# Reading a minibinder interface, one side chain at a time

The starting design is a 79-residue minibinder that lays its first helix and the following loop against the strands and loops of its target, a gamma-butyrobetaine hydroxylase-like N-terminal domain-containing protein from Planctomycetia.

Target: MLIPSSLERTERGLRIAWSDGQVREYSARELRDACPCATCREKHAAPEPPPTMLPVLSAAEARPLSIEGMRPVGSYAYAIKFSDGHGSGLFQFDLLRELGTAIES

Starting design: GIVMEKSFDSILEAIFFMMSYMLDNGWMDWDIYSPKKYLRNEFERLSDGTYVKRPKDSNYLVFLFEKDGKYYVRVERLN

A model of the two together, with the target as the first chain:
Amino acid sequence: MLIPSSLERTERGLRIAWSDGQVREYSARELRDACPCATCREKHAAPEPPPTMLPVLSAAEARPLSIEGMRPVGSYAYAIKFSDGHGSGLFQFDLLRELGTAIES
Amino acid sequence: GIVMEKSFDSILEAIFFMMSYMLDNGWMDWDIYSPKKYLRNEFERLSDGTYVKRPKDSNYLVFLFEKDGKYYVRVERLN
Repeated sequence: MLIPSSLERTERGLRIAWSDGQVREYSARELRDACPCATCREKHAAPEPPPTMLPVLSAAEARPLSIEGMRPVGSYAYAIKFSDGHGSGLFQFDLLRELGTAIES
Repeated sequence: GIVMEKSFDSILEAIFFMMSYMLDNGWMDWDIYSPKKYLRNEFERLSDGTYVKRPKDSNYLVFLFEKDGKYYVRVERLN
């Protein structure tokens, strides 16, 4: 099982070095949009509004999104808290390994 | 006495479990921590290589150590 070996907050979100040596970057928005919690899954299942209908954003939704904190859950996942107040998403390490963008330097 | 002990095949698994346990007990703040750096910075290392910490305002000791090729997390209640 691949496990994060180091983590660094970045301006856009998060950088994780994985136990196999691969480094991936994640934006806060990408993680928020991929949140697997029950509330987020219900929103993803809902019909999308027509393309000509513009959504109205709350003040919190209009602000730049950031990661406020992360806590390990067992030895297999992170709970991630976002600046919009959302903190109920459990991101298993297997999911995090599939998200983000591998970095070549 | 010992209230919890668990073994792991890798030190990373042990550190993540230990941090999760400490967070559940209010012994650590939510933040972004690199696991090995957290262990080195927050725990005392004994002469036999065991890491130990007494969480602030607690009646517990948290240990992380290697024995027979496995990594252990142990929590002991003081007195």

Along the binder's helix, Phe16 nestles among target residues including Pro72, Tyr78 and Phe93, Ser20 hydrogen-bonds to the target's backbone, and Leu23 and Asp24 meet target Arg71. In the binder's loop, Trp30 and Ile32 lie across the target's strands, while Asp31 forms a salt bridge with target Arg9.

Every structure and binding outcome here is computed, and none comes from measurement. Each trial makes one change to the baseline, the best binder so far.

## Leu23→Ile

True or false: Leu23→Ile would favor binding to the target. True, by prediction, and the change enters the baseline. Both side chains rest against target Arg71, but binder Ser20 now gains a hydrogen bond to that arginine. Isoleucine's different branching may suit this spot better.

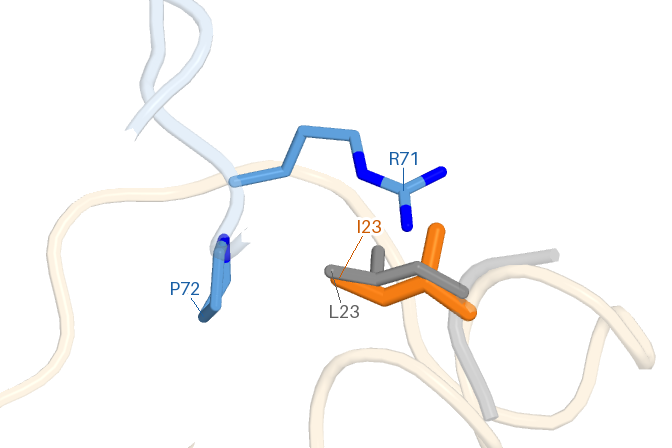
Leu23→Ile, with the old side chain in gray, the new one in orange, and target Arg71 and Pro72 in blue. The close-ups each come from a single predicted structure, whose polar contacts are dashed; only those that persist from model to model count as bonds in the text.

## Asp31→Leu

Is binding enhanced by Asp31→Leu? No, predicted binding is greatly diminished. In the current baseline, Asp31 makes a backbone-to-backbone hydrogen bond with target Met70. With leucine, the binder cannot be placed reliably, so there are no new contacts to explain the loss.

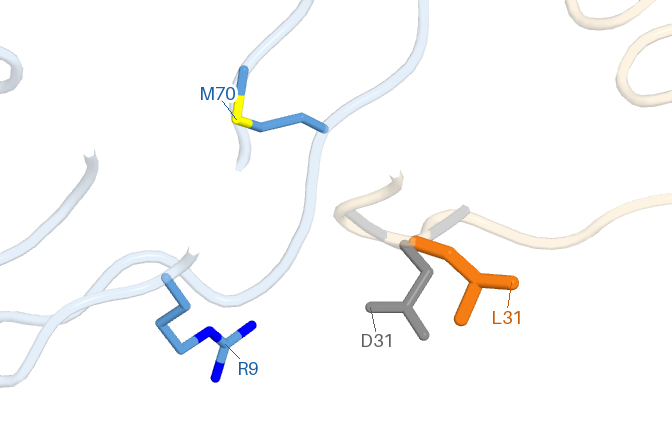
Asp31→Leu beside target Arg9 and Met70.

## Asp31→Trp

With Asp31→Trp, would the binder lose grip on the target? Yes, its modelled grip loosens sharply. Again no trustworthy arrangement emerges. Perhaps a bulky side chain cannot fit where the binder's backbone approaches target Met70.

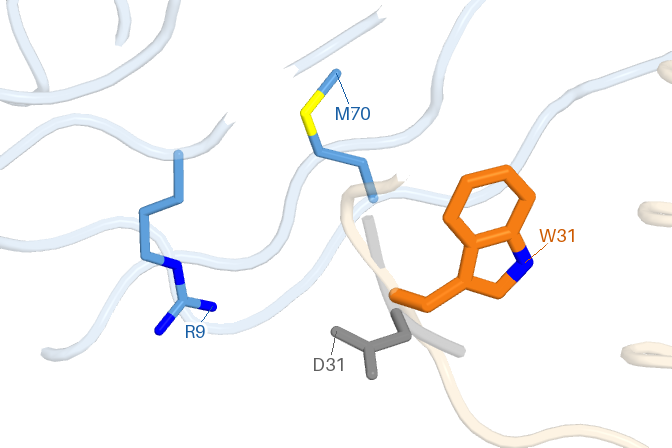
Asp31→Trp with target Arg9 and Met70.

## Ile23→Tyr

Is the binder improved by Ile23→Tyr? It appears not; predicted binding is about the same, so isoleucine stays. Tyrosine still leans on target Arg71, and binder Trp30 reaches target Ile80. Binder Ser20 loses its hydrogen bond to Arg71, suggesting that this bond is either dispensable or compensated for.

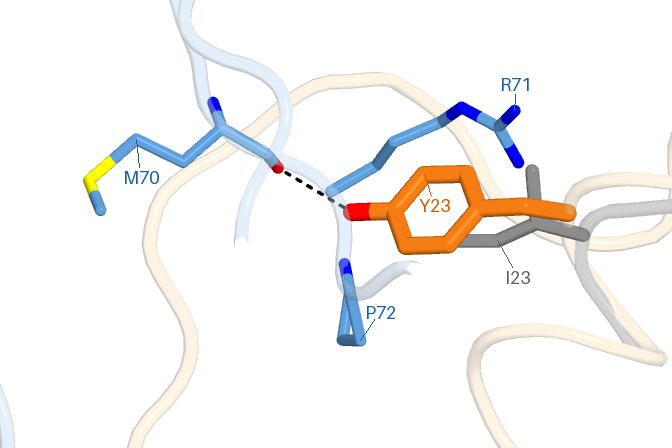
Ile23→Tyr near target Met70, Arg71 and Pro72.

## Pro35→Asp

True or false: Pro35→Asp would favor binding. False; it is predicted to disfavor binding strongly. Proline, in the binder's second helix, touches target Ser5, whereas the aspartate variant has no dependable placement. Losing the rigid ring or adding a charge could be responsible.

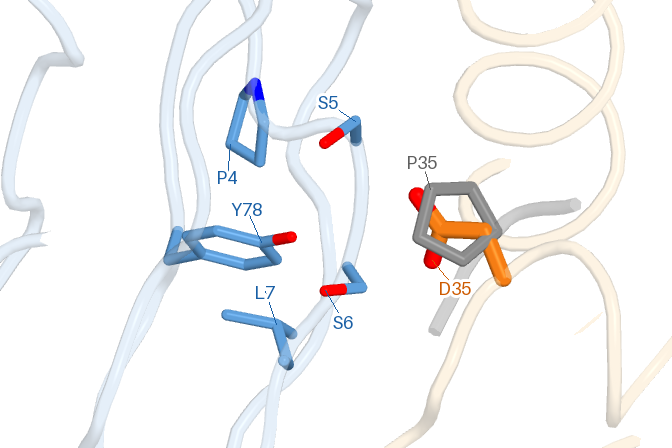
Pro35→Asp with target Pro4 through Leu7 and Tyr78.

## Asp31→Gly

Is binding enhanced by Asp31→Gly? Yes, predicted binding is greatly enhanced, and glycine joins Ile23 in the baseline. The backbone hydrogen bond to target Met70 persists, so the contacts alone do not explain the gain. Having no side chain, glycine may relieve crowding or let the loop adopt backbone angles that strain other residues.

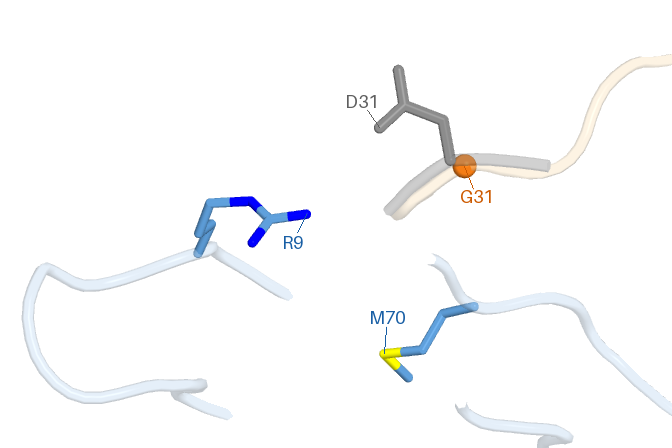
Asp31→Gly next to target Arg9 and Met70.

## Phe17→Leu

Would Phe17→Leu loosen the binder's grip? No, the computed grip stays about the same, and the change is not kept. Phenylalanine only grazes target Gly74 and Ser75. Leucine settles against Gly74 while binder Phe8 picks up Ser75, so this helix position looks peripheral.

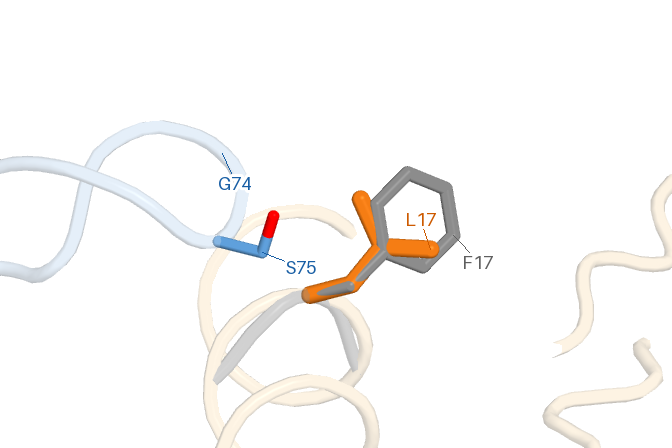
Phe17→Leu beside target Gly74 and Ser75.

## Ser20→Leu

Is the binder improved by Ser20→Leu? It appears not; predicted binding worsens greatly. Serine tucks against target Pro72, Val73 and Gly74 and hydrogen-bonds to target Arg71 and the Gly74 backbone. Leucine makes none of those bonds, and binder Asp24 loses its salt bridge to Arg71. A new bridge from binder Lys37 to target Glu8 does not compensate. The larger, nonpolar side chain probably disrupts a close polar fit.

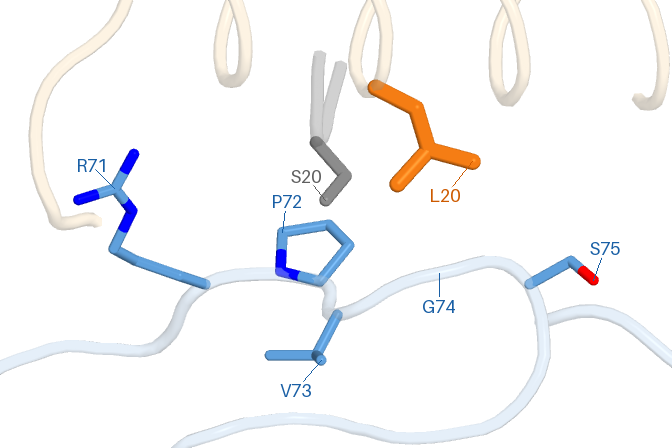
Ser20→Leu along target Arg71 through Ser75.

## Glu13→Met

True or false: Glu13→Met would favor binding. False; predicted binding is essentially unaffected, and glutamate stays. Methionine keeps this helix position's contact with target Ile3 and adds target Met1 and Ser75. Touching more of the target need not make a design better.

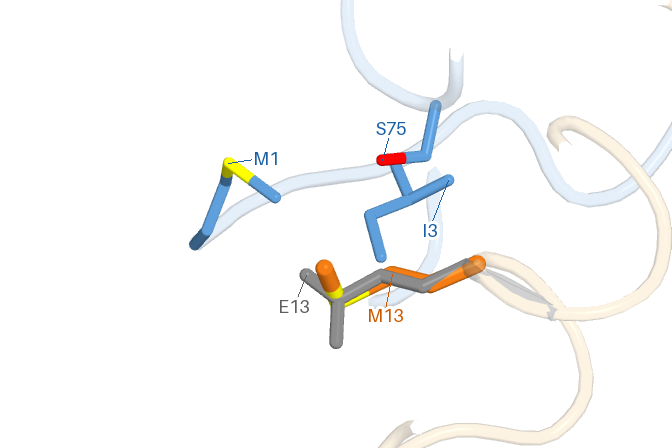
Glu13→Met with target Met1, Ile3 and Ser75.

## Ser20→Asp

Is binding enhanced by Ser20→Asp? No, it is predicted to diminish. Aspartate retains most of serine's contacts and even forms a salt bridge with target Arg71, so the contacts offer no clear cause. Stripping water from a charged group in this snug site may cost more than the bridge returns.

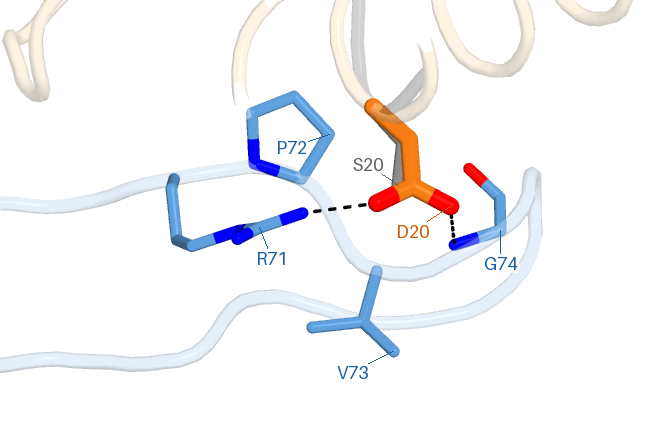
Ser20→Asp beside target Arg71 through Gly74.

## Leu12→Tyr

If Leu12→Tyr were made, would the binder lose grip? Yes, its expected grip loosens. Both residues meet target Ile3 and Ser5, but along the helix, binder Glu13, Phe16 and Ser20 lose packing against target Ile3, Tyr78 and Gly74, respectively. The larger ring may shift the helix, outweighing contacts gained by the binder's loop.

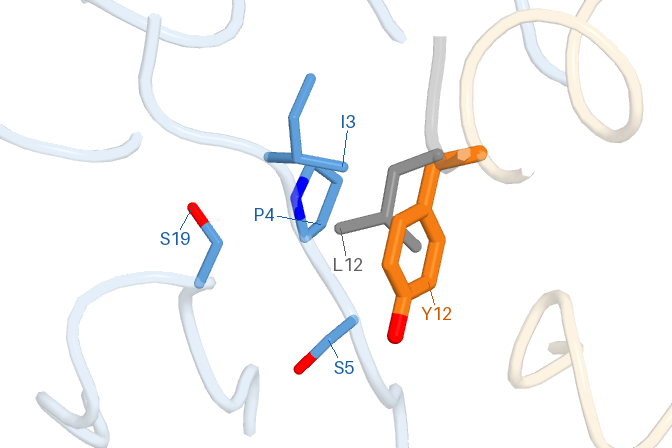
Leu12→Tyr near target Ile3, Pro4, Ser5 and Ser19.

## Trp30→Gln

Is the binder improved by Trp30→Gln? It appears not; computed binding worsens. Tryptophan spans target Gly69, Met70, Arg71, Ala79 and Lys81. Glutamine reaches only Arg71, and binder Ser20 loses its hydrogen bonds to that residue. A slim polar side chain seems a poor substitute for a broad ring on these strands.

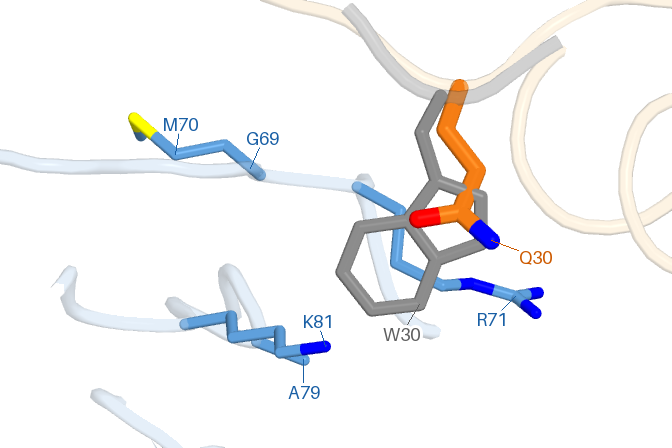
Trp30→Gln with target Gly69, Met70, Arg71, Ala79 and Lys81.

## Ile23→Arg

True or false: Ile23→Arg would favor binding. False; predicted binding falls steeply. The new arginine hydrogen-bonds to the backbone of target Pro72 but puts its positive charge beside target Arg71, which loses its hydrogen bonds with binder Ser20. Repulsion between like charges is a likely contributor.

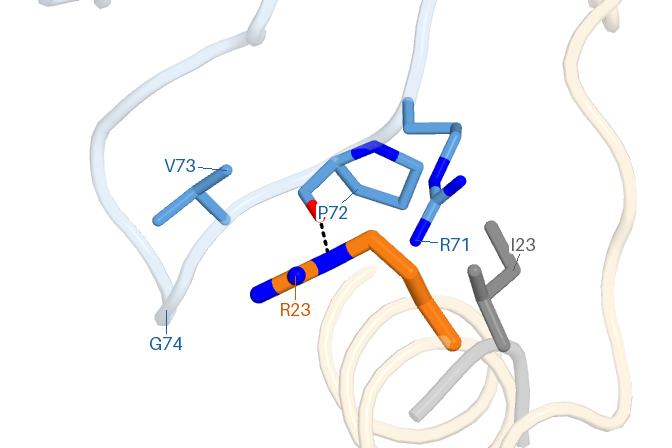
Ile23→Arg beside target Arg71 through Gly74.

## Ser34→Ala

Is binding enhanced by Ser34→Ala? No, modelled binding is essentially unaltered, and serine stays. In the binder's loop, serine touches target Ser6 and hydrogen-bonds to the backbone of target Leu7. Alanine merely brushes Leu7, and binder Ile32 loses touch with target Leu14. These interactions apparently contribute little.

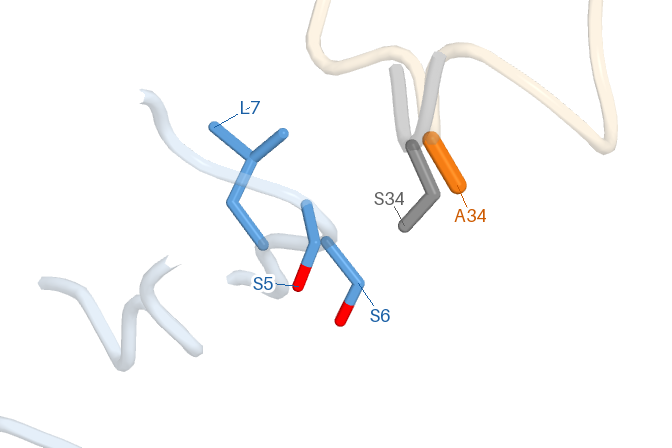
Ser34→Ala along target Ser5, Ser6 and Leu7.

## Ile23→Thr

Would Ile23→Thr loosen the binder's grip? Yes, its predicted grip weakens. Threonine keeps contact with target Arg71 and adds a hydrogen bond to the backbone of target Pro72, but binder Ser20 loses its bonds to Arg71 and its packing against Pro72. Since threonine branches as isoleucine does, branching alone seems insufficient, and nonpolar surface probably matters too.

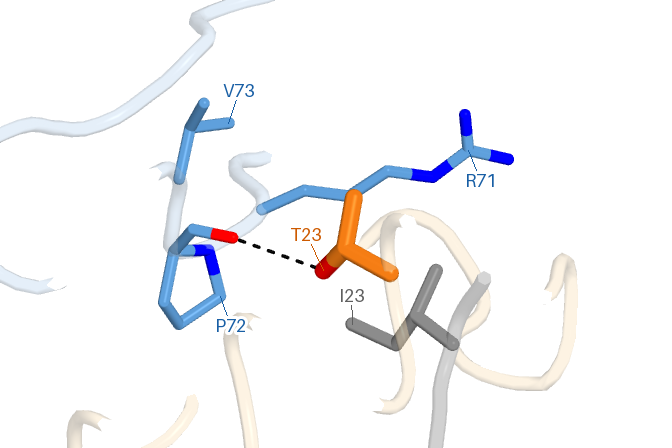
Ile23→Thr with target Arg71, Pro72 and Val73.

## Gly31→Glu

Is the binder improved by Gly31→Glu? It appears not; predicted binding is far worse. The backbone hydrogen bond to target Met70 survives, leaving the drop unexplained by contacts. Glycine outperforms charged, aliphatic and aromatic residues here, which points to limited space or a demanding backbone shape.

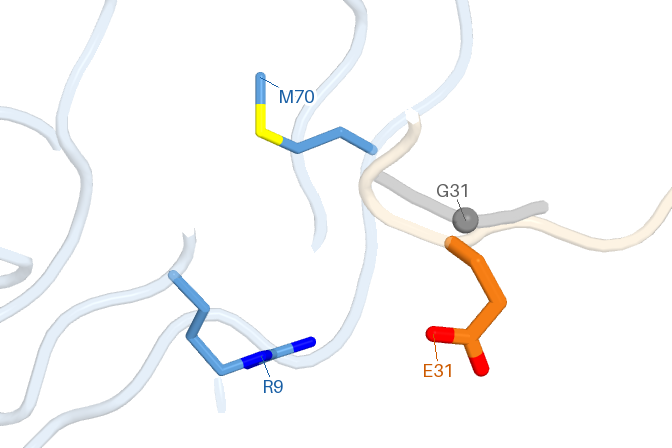
Gly31→Glu near target Arg9 and Met70.

## Ser20→Arg

True or false: Ser20→Arg would favor binding. False; it is expected to disfavor binding severely. Serine fits closely against target Arg71 through Gly74, while the arginine variant yields no credible complex to inspect. Excess bulk would agree with the leucine and aspartate results, and repulsion from Arg71 may add to it.

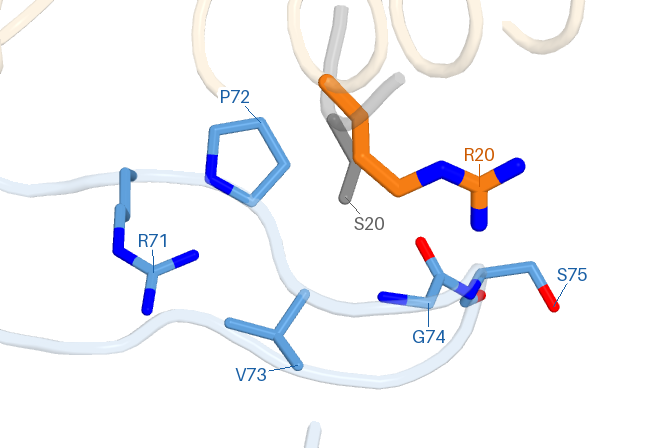
Ser20→Arg along target Arg71 through Ser75.

## Phe16→Leu

Is binding enhanced by Phe16→Leu? Yes, predicted binding is enhanced, and the change is carried forward. Leucine gives up phenylalanine's contacts with target Ile3 and Pro4 but keeps target Pro72, Ser75, Tyr78 and Phe93. Lost contacts do not explain a gain, though the smaller side chain may sit more comfortably in this largely nonpolar patch.

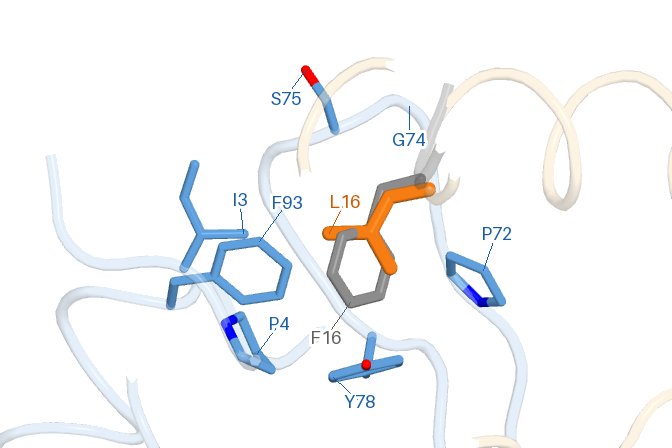
Phe16→Leu among target Ile3, Pro4, Pro72, Gly74, Ser75, Tyr78 and Phe93.

## What this target wants from a binder

The best design of the series combines Phe16→Leu, Leu23→Ile and Asp31→Gly. Its interface is modelled with confidence, and its predicted binding is far better than that of the starting design.

Final design: GIVMEKSFDSILEAILFMMSYMIDNGWMDWGIYSPKKYLRNEFERLSDGTYVKRPKDSNYLVFLFEKDGKYYVRVERLN

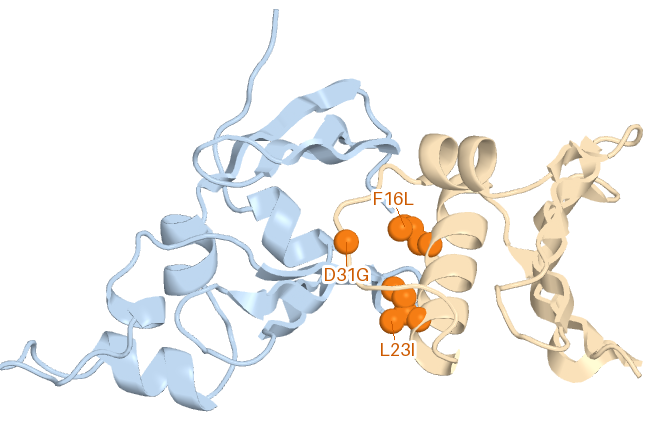
The final complex, with the target in pale blue, the binder in pale orange, and side chains that differ from the start as orange spheres.

On the binder's first helix, the predictions favor leucine over an aromatic ring at positions 12 and 16, and a small, neutral, hydrogen-bonding serine at 20. Beside target Arg71, they favor substantial uncharged surface at binder position 23, where isoleucine and tyrosine fare alike, with binder Asp24 supplying a salt bridge. Beyond that helix, they favor a broad tryptophan at 30, glycine at 31 against the backbone of target Met70, and proline at 35. Binder positions 13, 17 and 34 each tolerate the one alternative tried.

The predictions argue against bulk or charge at binder position 20, a positive or small polar residue at 23, glutamine at 30, aspartate at 35, and every side chain tried at 31.